# Mutating an antibody Fv against an Enterobacterales surface composition regulator

Target, the surface composition regulator: MVNFEKLIIQYGDQYTDFAASTIAFMESQQKAINADEVTKNMPKEKRQFFKERLVHYRHIYRPQQ

Starting Fv: VH: QVQLVQSGAEVKKPGSSVKVSCKASGYTFTDYKIHWVRQAPGQGLEWMGEINAFRGFTDYNQRFKGRVTITADESTSTAYMELSSLRSEDTAVYYCARGNLPNFQYLDIWGQGTLVTVSS VL: DIVMTQTPLSLSVTPGQPASISCRSSQSLEGFLGFSQVHWYLQKPGQSPQLLIYEASKRYSGVPDRFSGSGSGTDFTLKISRVEAEDVGVYYCMQKEIFTGTFGQGTKLEIK

The target site is largely helical. Tyr15, Phe18 and Phe25 form an aromatic stretch around Ser21 and Thr22, beside the polar Asp13, Gln14 and Asp17. Phe49, Arg53, His56, Tyr57, Ile60 and Tyr61 extend the surface.

All structures and effects on binding described here come from prediction, not laboratory measurement. Each mutant is made from the template, the best design so far. Numbering is sequential along each chain.

## 1. Heavy-chain Phe54Met + Phe57Asn

Both phenylalanines touch target Phe49; the first also meets Arg53, the second Asp13, Gln14 and Asp17. Versus the template, this mutant is probably the weaker binder. No reliable pose emerges, so lost aromatic packing is only a possible cause.

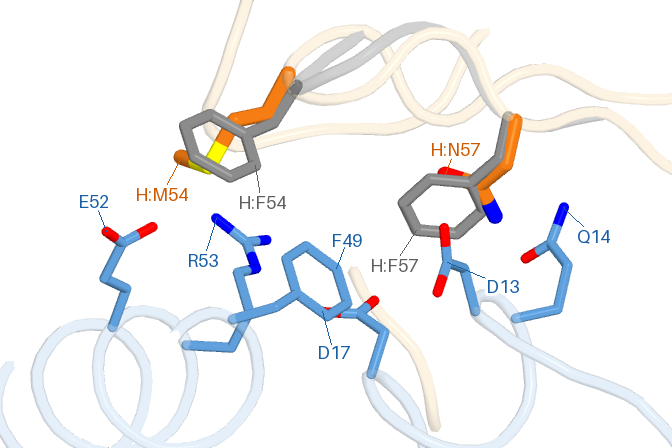
Heavy-chain Phe54Met + Phe57Asn (old gray, new orange), overlaid on the template pose near target Asp17, Phe49 and Arg53 (blue). Only one of the repeated predictions is pictured each time, with dashes for its possible hydrogen bonds; a bond that most other predictions lack is treated as absent in the text.

## 2. Heavy-chain Phe104Gly + light-chain Leu33Phe + Ile98Pro

Heavy-chain Phe104 touches target Phe25 and Tyr61; light-chain Leu33 meets Thr22 and Phe25, and light-chain Ile98 meets Tyr15 and Phe18. The mutant should bind about as avidly as the template, which is retained. Glycine makes no lasting contact, but the new phenylalanine reaches target Val2, Phe4, Phe18 and Thr22, perhaps compensating.

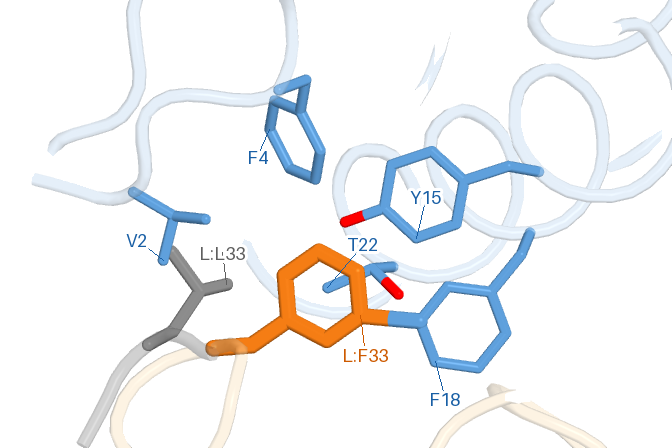
Light-chain Leu33Phe near target Val2, Phe4 and Phe18, with the template overlaid on the new pose.

## 3. Heavy-chain Phe57Thr + Phe104Asn + light-chain Ile98Trp

The outgoing residues cover target aromatics including Phe49, Phe25 and Phe18, respectively. The model suggests that these mutations lower affinity. The pose is too uncertain to show why.

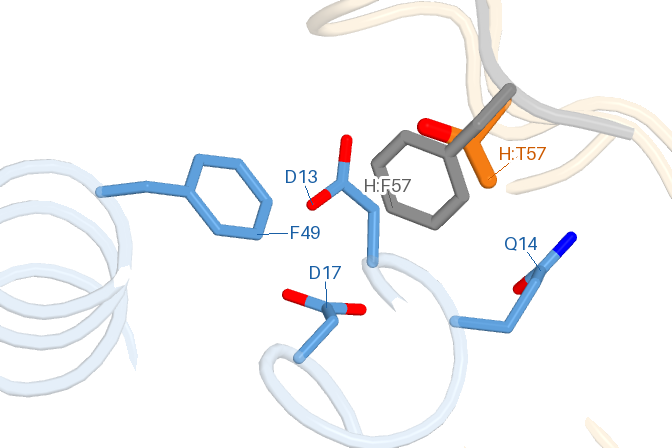
Heavy-chain Phe57Thr overlaid on the template pose near target Asp13, Gln14, Asp17 and Phe49.

## 4. Heavy-chain Phe54Tyr + Asn103Pro

The phenylalanine lies against target Phe49 and Arg53, while the asparagine hydrogen-bonds to Ser21 and Thr22. The mutant's predicted grip is far tighter, and it becomes the template.

Tyrosine contacts target Arg53 and His56, with a backbone hydrogen bond to Arg53. Proline trades asparagine's hydrogen bonds for packing against target Thr22 and Phe25. Following heavy-chain Pro102, it may stiffen CDR-H3 in a complementary shape, though neither mutation can be credited alone.

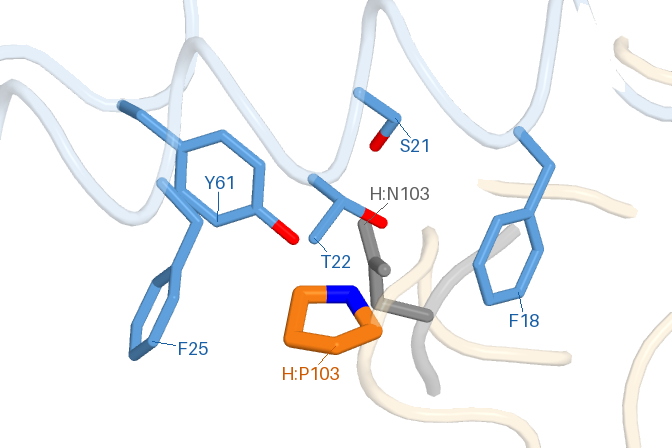
Heavy-chain Asn103Pro near target Ser21, Thr22 and Phe25.

## 5. Heavy-chain Phe57Trp + light-chain Gly31Asp + Ile98Pro

The phenylalanine now touches only target Phe49, the glycine has no stable partner, and the isoleucine meets Tyr15 and Phe18. Versus the template, this mutant is probably the stronger binder, and all three mutations are carried forward.

Tryptophan spans target Asp13, Gln14, Asp17 and Phe49, while the light-chain positions gain no partners. The larger ring plausibly helps by covering both polar and aromatic surface, but its effect is not isolated.

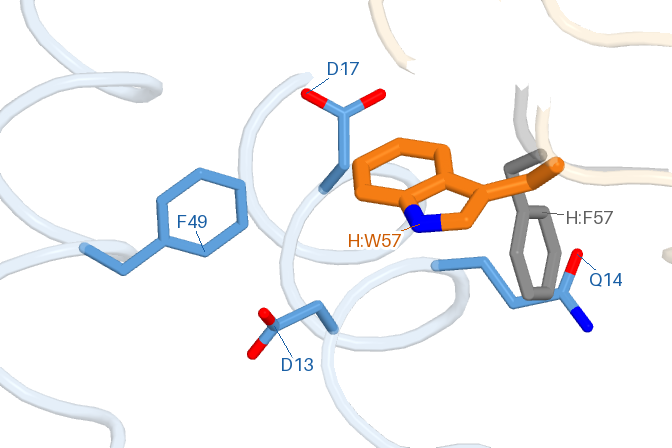
Heavy-chain Phe57Trp near target Asp13, Gln14, Asp17 and Phe49, with the previous template overlaid on the new pose.

## 6. Heavy-chain Asn100Asp + Pro103Asn

The outgoing asparagine has no persistent contact; the proline rests on target Thr22 and Phe25. The mutant should bind far less avidly than the template. The incoming asparagine hydrogen-bonds to target Ser21, but heavy-chain Pro102 loses its backbone hydrogen bonds to Ser21 and Tyr61, suggesting a poorly seated loop.

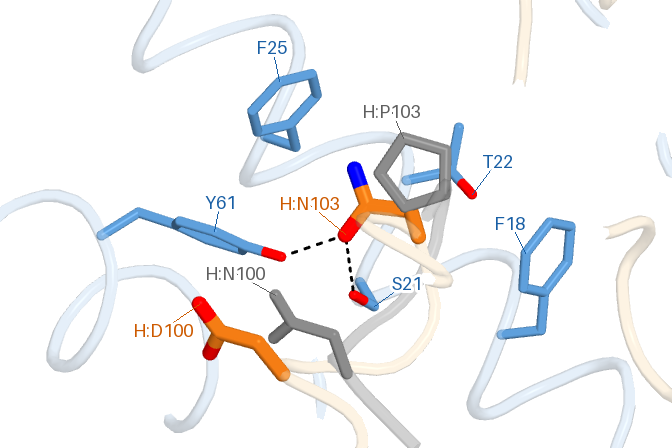
Heavy-chain Asn100Asp + Pro103Asn near target Ser21, Thr22 and Tyr61.

## 7. Heavy-chain Tyr54Glu + Pro103Ile

The tyrosine packs against target Phe49 and Arg53, the proline against Thr22 and Phe25. The model suggests that this pair leaves affinity much lower. Glutamate forms a salt bridge with target Arg53, which apparently does not make up for the lost ring packing or an altered loop. Isoleucine keeps proline's partners, yet heavy-chain Pro102 again loses its bond to target Ser21.

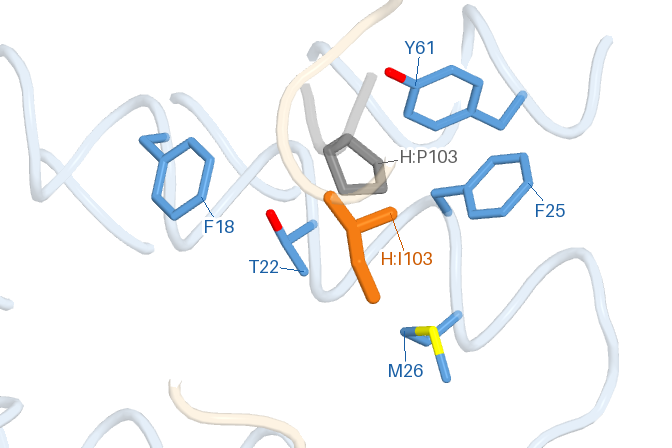
Heavy-chain Pro103Ile near target Thr22, Phe25 and Met26.

## 8. Heavy-chain Pro103Asn + light-chain Pro98Ile

Both prolines revert, the first from contact with target Thr22 and Phe25, the second with Tyr15 and Phe18. The modelled grip is far looser than before. Isoleucine keeps the same partners and asparagine regains hydrogen bonds to target Ser21 and Thr22, but heavy-chain Pro102 loses its backbone bonds. Loop shape may matter more here than side-chain hydrogen bonding.

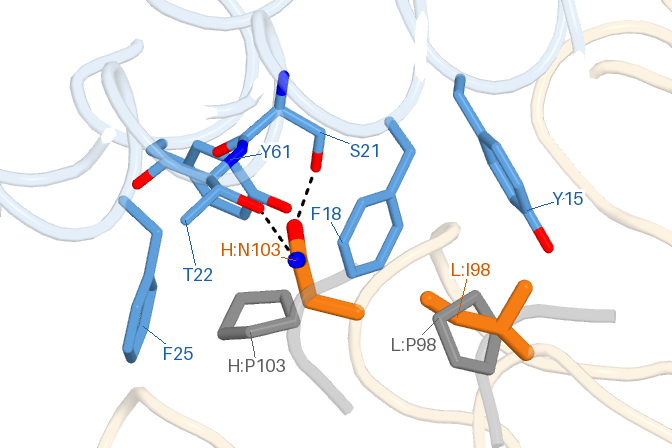
Heavy-chain Pro103Asn + light-chain Pro98Ile near target Tyr15, Phe18, Ser21 and Thr22.

## 9. Heavy-chain Tyr54Val + light-chain Pro98Val

The tyrosine covers target Phe49 and Arg53, the proline Tyr15 and Phe18. Versus the template, this mutant is probably a much weaker binder. It cannot be placed with confidence, although valine may be too short to replace the aromatic ring.

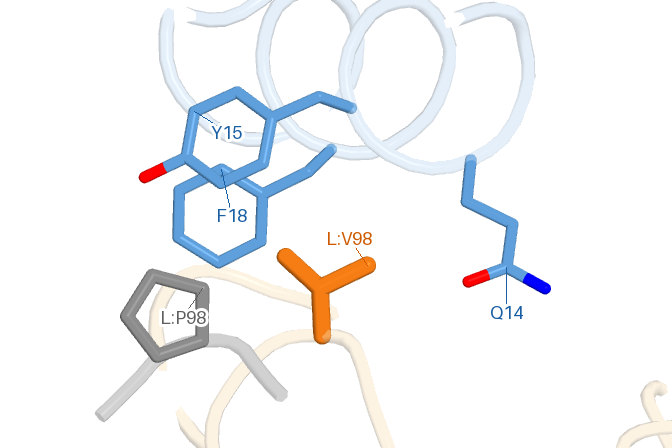
Light-chain Pro98Val near target Gln14, Tyr15 and Phe18.

## 10. Heavy-chain Pro103Trp + light-chain Phe99Arg

The proline meets target Thr22 and Phe25; the phenylalanine touches Tyr11, Gln14, Tyr15 and Phe18. The mutant should bind far less avidly than the template. Tryptophan adds target Phe18, but arginine keeps only Tyr11 and Tyr15, and the backbone bonds of heavy-chain Pro102 disappear. Either loss could contribute.

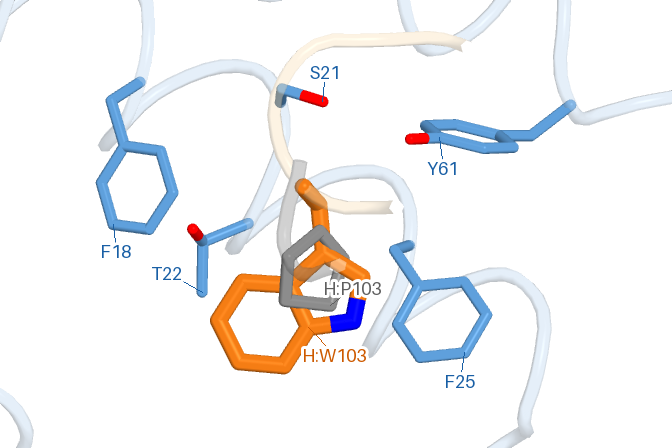
Heavy-chain Pro103Trp near target Phe18, Thr22 and Phe25.

## 11. Heavy-chain Asp31Leu + Trp57Tyr

The aspartate hydrogen-bonds to target His56 and touches Ile60; the tryptophan spans Asp13, Gln14, Asp17 and Phe49. The model suggests that affinity falls. Leucine retains target Ile60 but loses the hydrogen bond, and tyrosine no longer reaches Gln14 or Asp17. The smaller footprint is a likely cause.

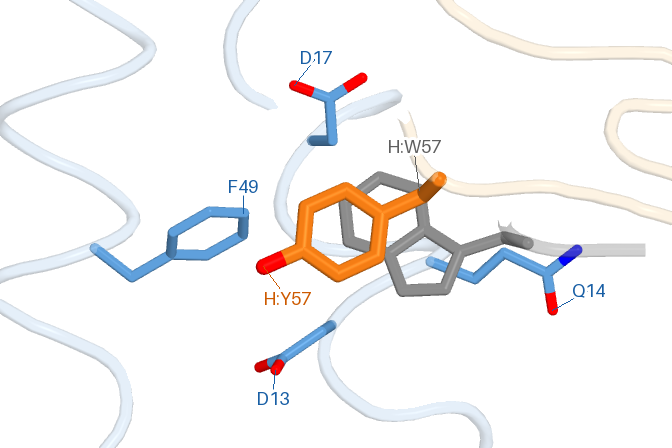
Heavy-chain Trp57Tyr near target Asp13, Gln14, Asp17 and Phe49.

## 12. Heavy-chain Trp57Phe + Gln105Met

The tryptophan covers the same patch, and the glutamine leans on target Phe18. The predicted grip is looser than before. Methionine preserves glutamine's contact, while phenylalanine gains target Arg53 but gives up Gln14 and Asp17, again suggesting that a smaller ring fits less well.

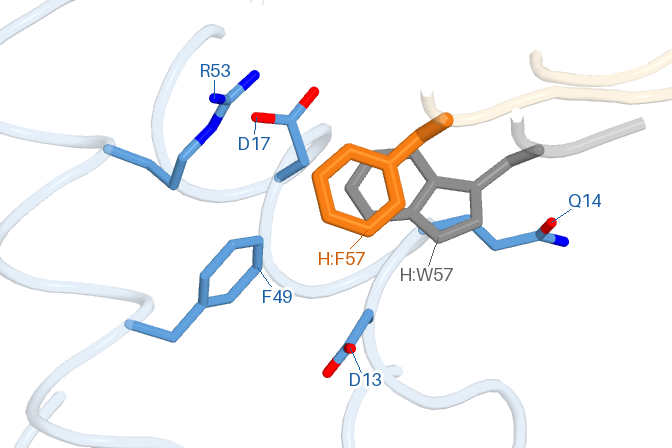
Heavy-chain Trp57Phe near target Asp13, Phe49 and Arg53.

## 13. Heavy-chain Tyr54Asp + light-chain Pro98Ile

The tyrosine contacts target Phe49 and Arg53, the proline Tyr15 and Phe18. Versus the template, this mutant is probably a far weaker binder. Isoleucine keeps proline's partners. Aspartate pairs with target Arg53 and hydrogen-bonds to His56, but as in mutant 7, ring packing is lost and heavy-chain Arg55 approaches the like-charged Arg53. These costs may outweigh the salt bridge.

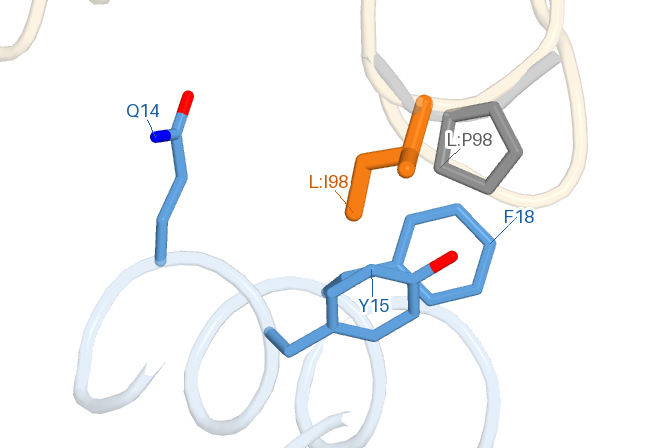
Light-chain Pro98Ile near target Gln14, Tyr15 and Phe18.

## 14. Heavy-chain Trp57Lys + Asp59Thr

The tryptophan lies across target Asp13, Gln14, Asp17 and Phe49; the aspartate hydrogen-bonds to Gln14. The mutant should bind about as avidly as the template, which stays. Threonine only grazes target Gln14, but lysine keeps Phe49 and forms a salt bridge with Asp13. Complementary charge may substitute for ring area at this acidic patch.

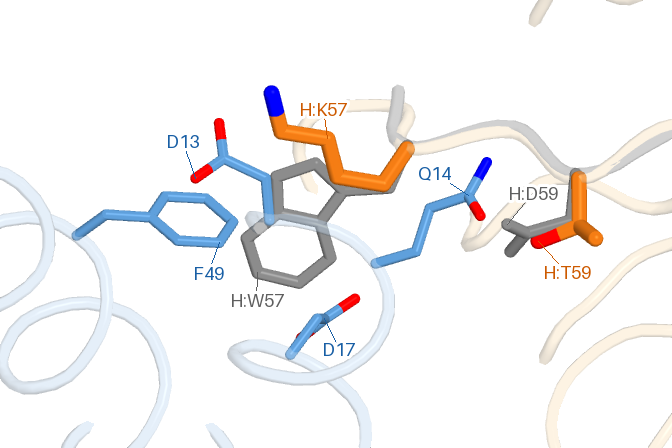
Heavy-chain Trp57Lys + Asp59Thr near target Asp13, Gln14 and Phe49, with the template overlaid on the new pose.

## 15. Heavy-chain Tyr54Arg + Leu101Asp

The tyrosine meets target Phe49 and Arg53; the leucine nestles against target Tyr57, Ile60 and Tyr61. The model suggests that this pair leaves affinity far lower. No dependable pose results, but a positive charge near target Arg53 and a carboxylate against hydrophobic surface are both plausible liabilities.

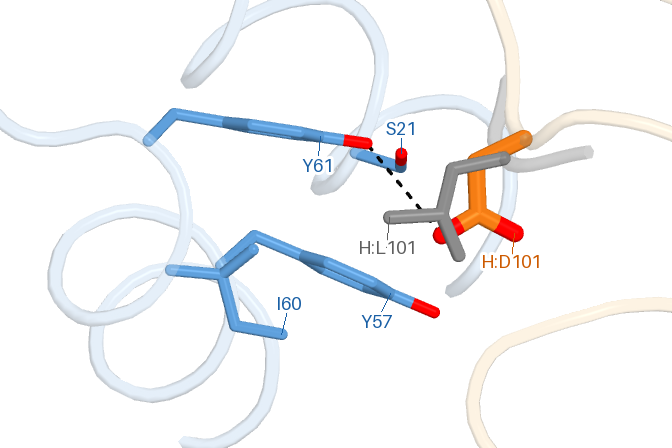
Heavy-chain Leu101Asp near target Tyr57, Ile60 and Tyr61.

## 16. Heavy-chain Lys33Tyr + Asn52Lys

The outgoing lysine has no stable target partner, and the asparagine only brushes target Asp17. The mutant's predicted grip is tighter, and it becomes the template.

Tyrosine hydrogen-bonds to target Gln14. The new lysine forms a salt bridge with target Asp17 and a hydrogen bond to Tyr57. Together these gains appear to outweigh its closeness to the positive Arg53.

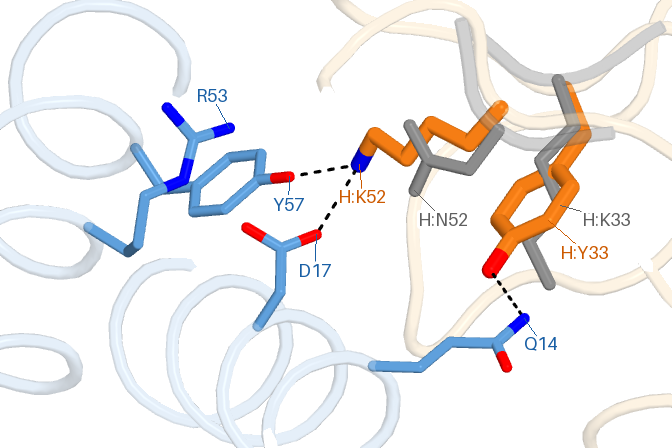
Heavy-chain Lys33Tyr + Asn52Lys near target Gln14, Asp17, Arg53 and Tyr57.

## What the target asks of a binder

Mutant 16 is the best design overall, predicted to bind far better than the start through a confidently modelled interface. It carries heavy-chain Lys33Tyr + Asn52Lys + Phe54Tyr + Phe57Trp + Asn103Pro and light-chain Gly31Asp + Ile98Pro.

Final Fv: VH: QVQLVQSGAEVKKPGSSVKVSCKASGYTFTDYYIHWVRQAPGQGLEWMGEIKAYRGWTDYNQRFKGRVTITADESTSTAYMELSSLRSEDTAVYYCARGNLPPFQYLDIWGQGTLVTVSS VL: DIVMTQTPLSLSVTPGQPASISCRSSQSLEDFLGFSQVHWYLQKPGQSPQLLIYEASKRYSGVPDRFSGSGSGTDFTLKISRVEAEDVGVYYCMQKEPFTGTFGQGTKLEIK

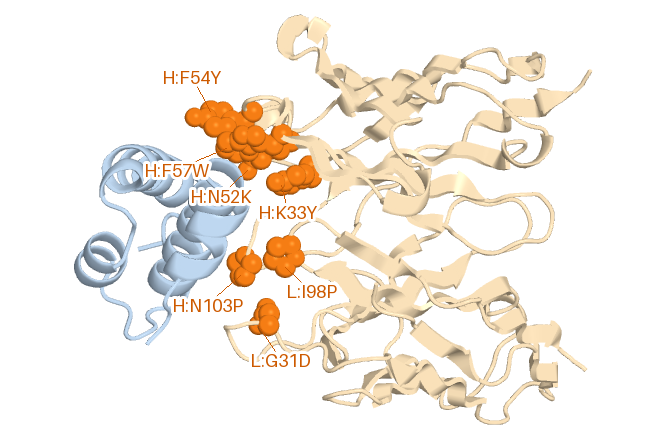
The final complex, with the target pale blue, the binder pale orange and mutated side chains as orange spheres.

Because mutations always came in groups, individual preferences are inferences. The predictions favor a hydrophobic, proline-braced CDR-H3: heavy-chain Leu101 on target Ile60 and Tyr61, then heavy-chain Pro102 and Pro103 along target Phe18, Ser21, Thr22 and Phe25. Light-chain Pro98 and Phe99 extend this packing over target Tyr15.

They also favor an aromatic ring at heavy-chain 54, against target Phe49 and Arg53. The target's Asp13, Gln14 and Asp17 patch suits heavy-chain Tyr33 and Lys52, with tryptophan or possibly lysine at heavy-chain 57. The predictions argue against replacing heavy-chain Pro103, placing small or charged residues at heavy-chain 54, or using smaller neutral residues at heavy-chain 57.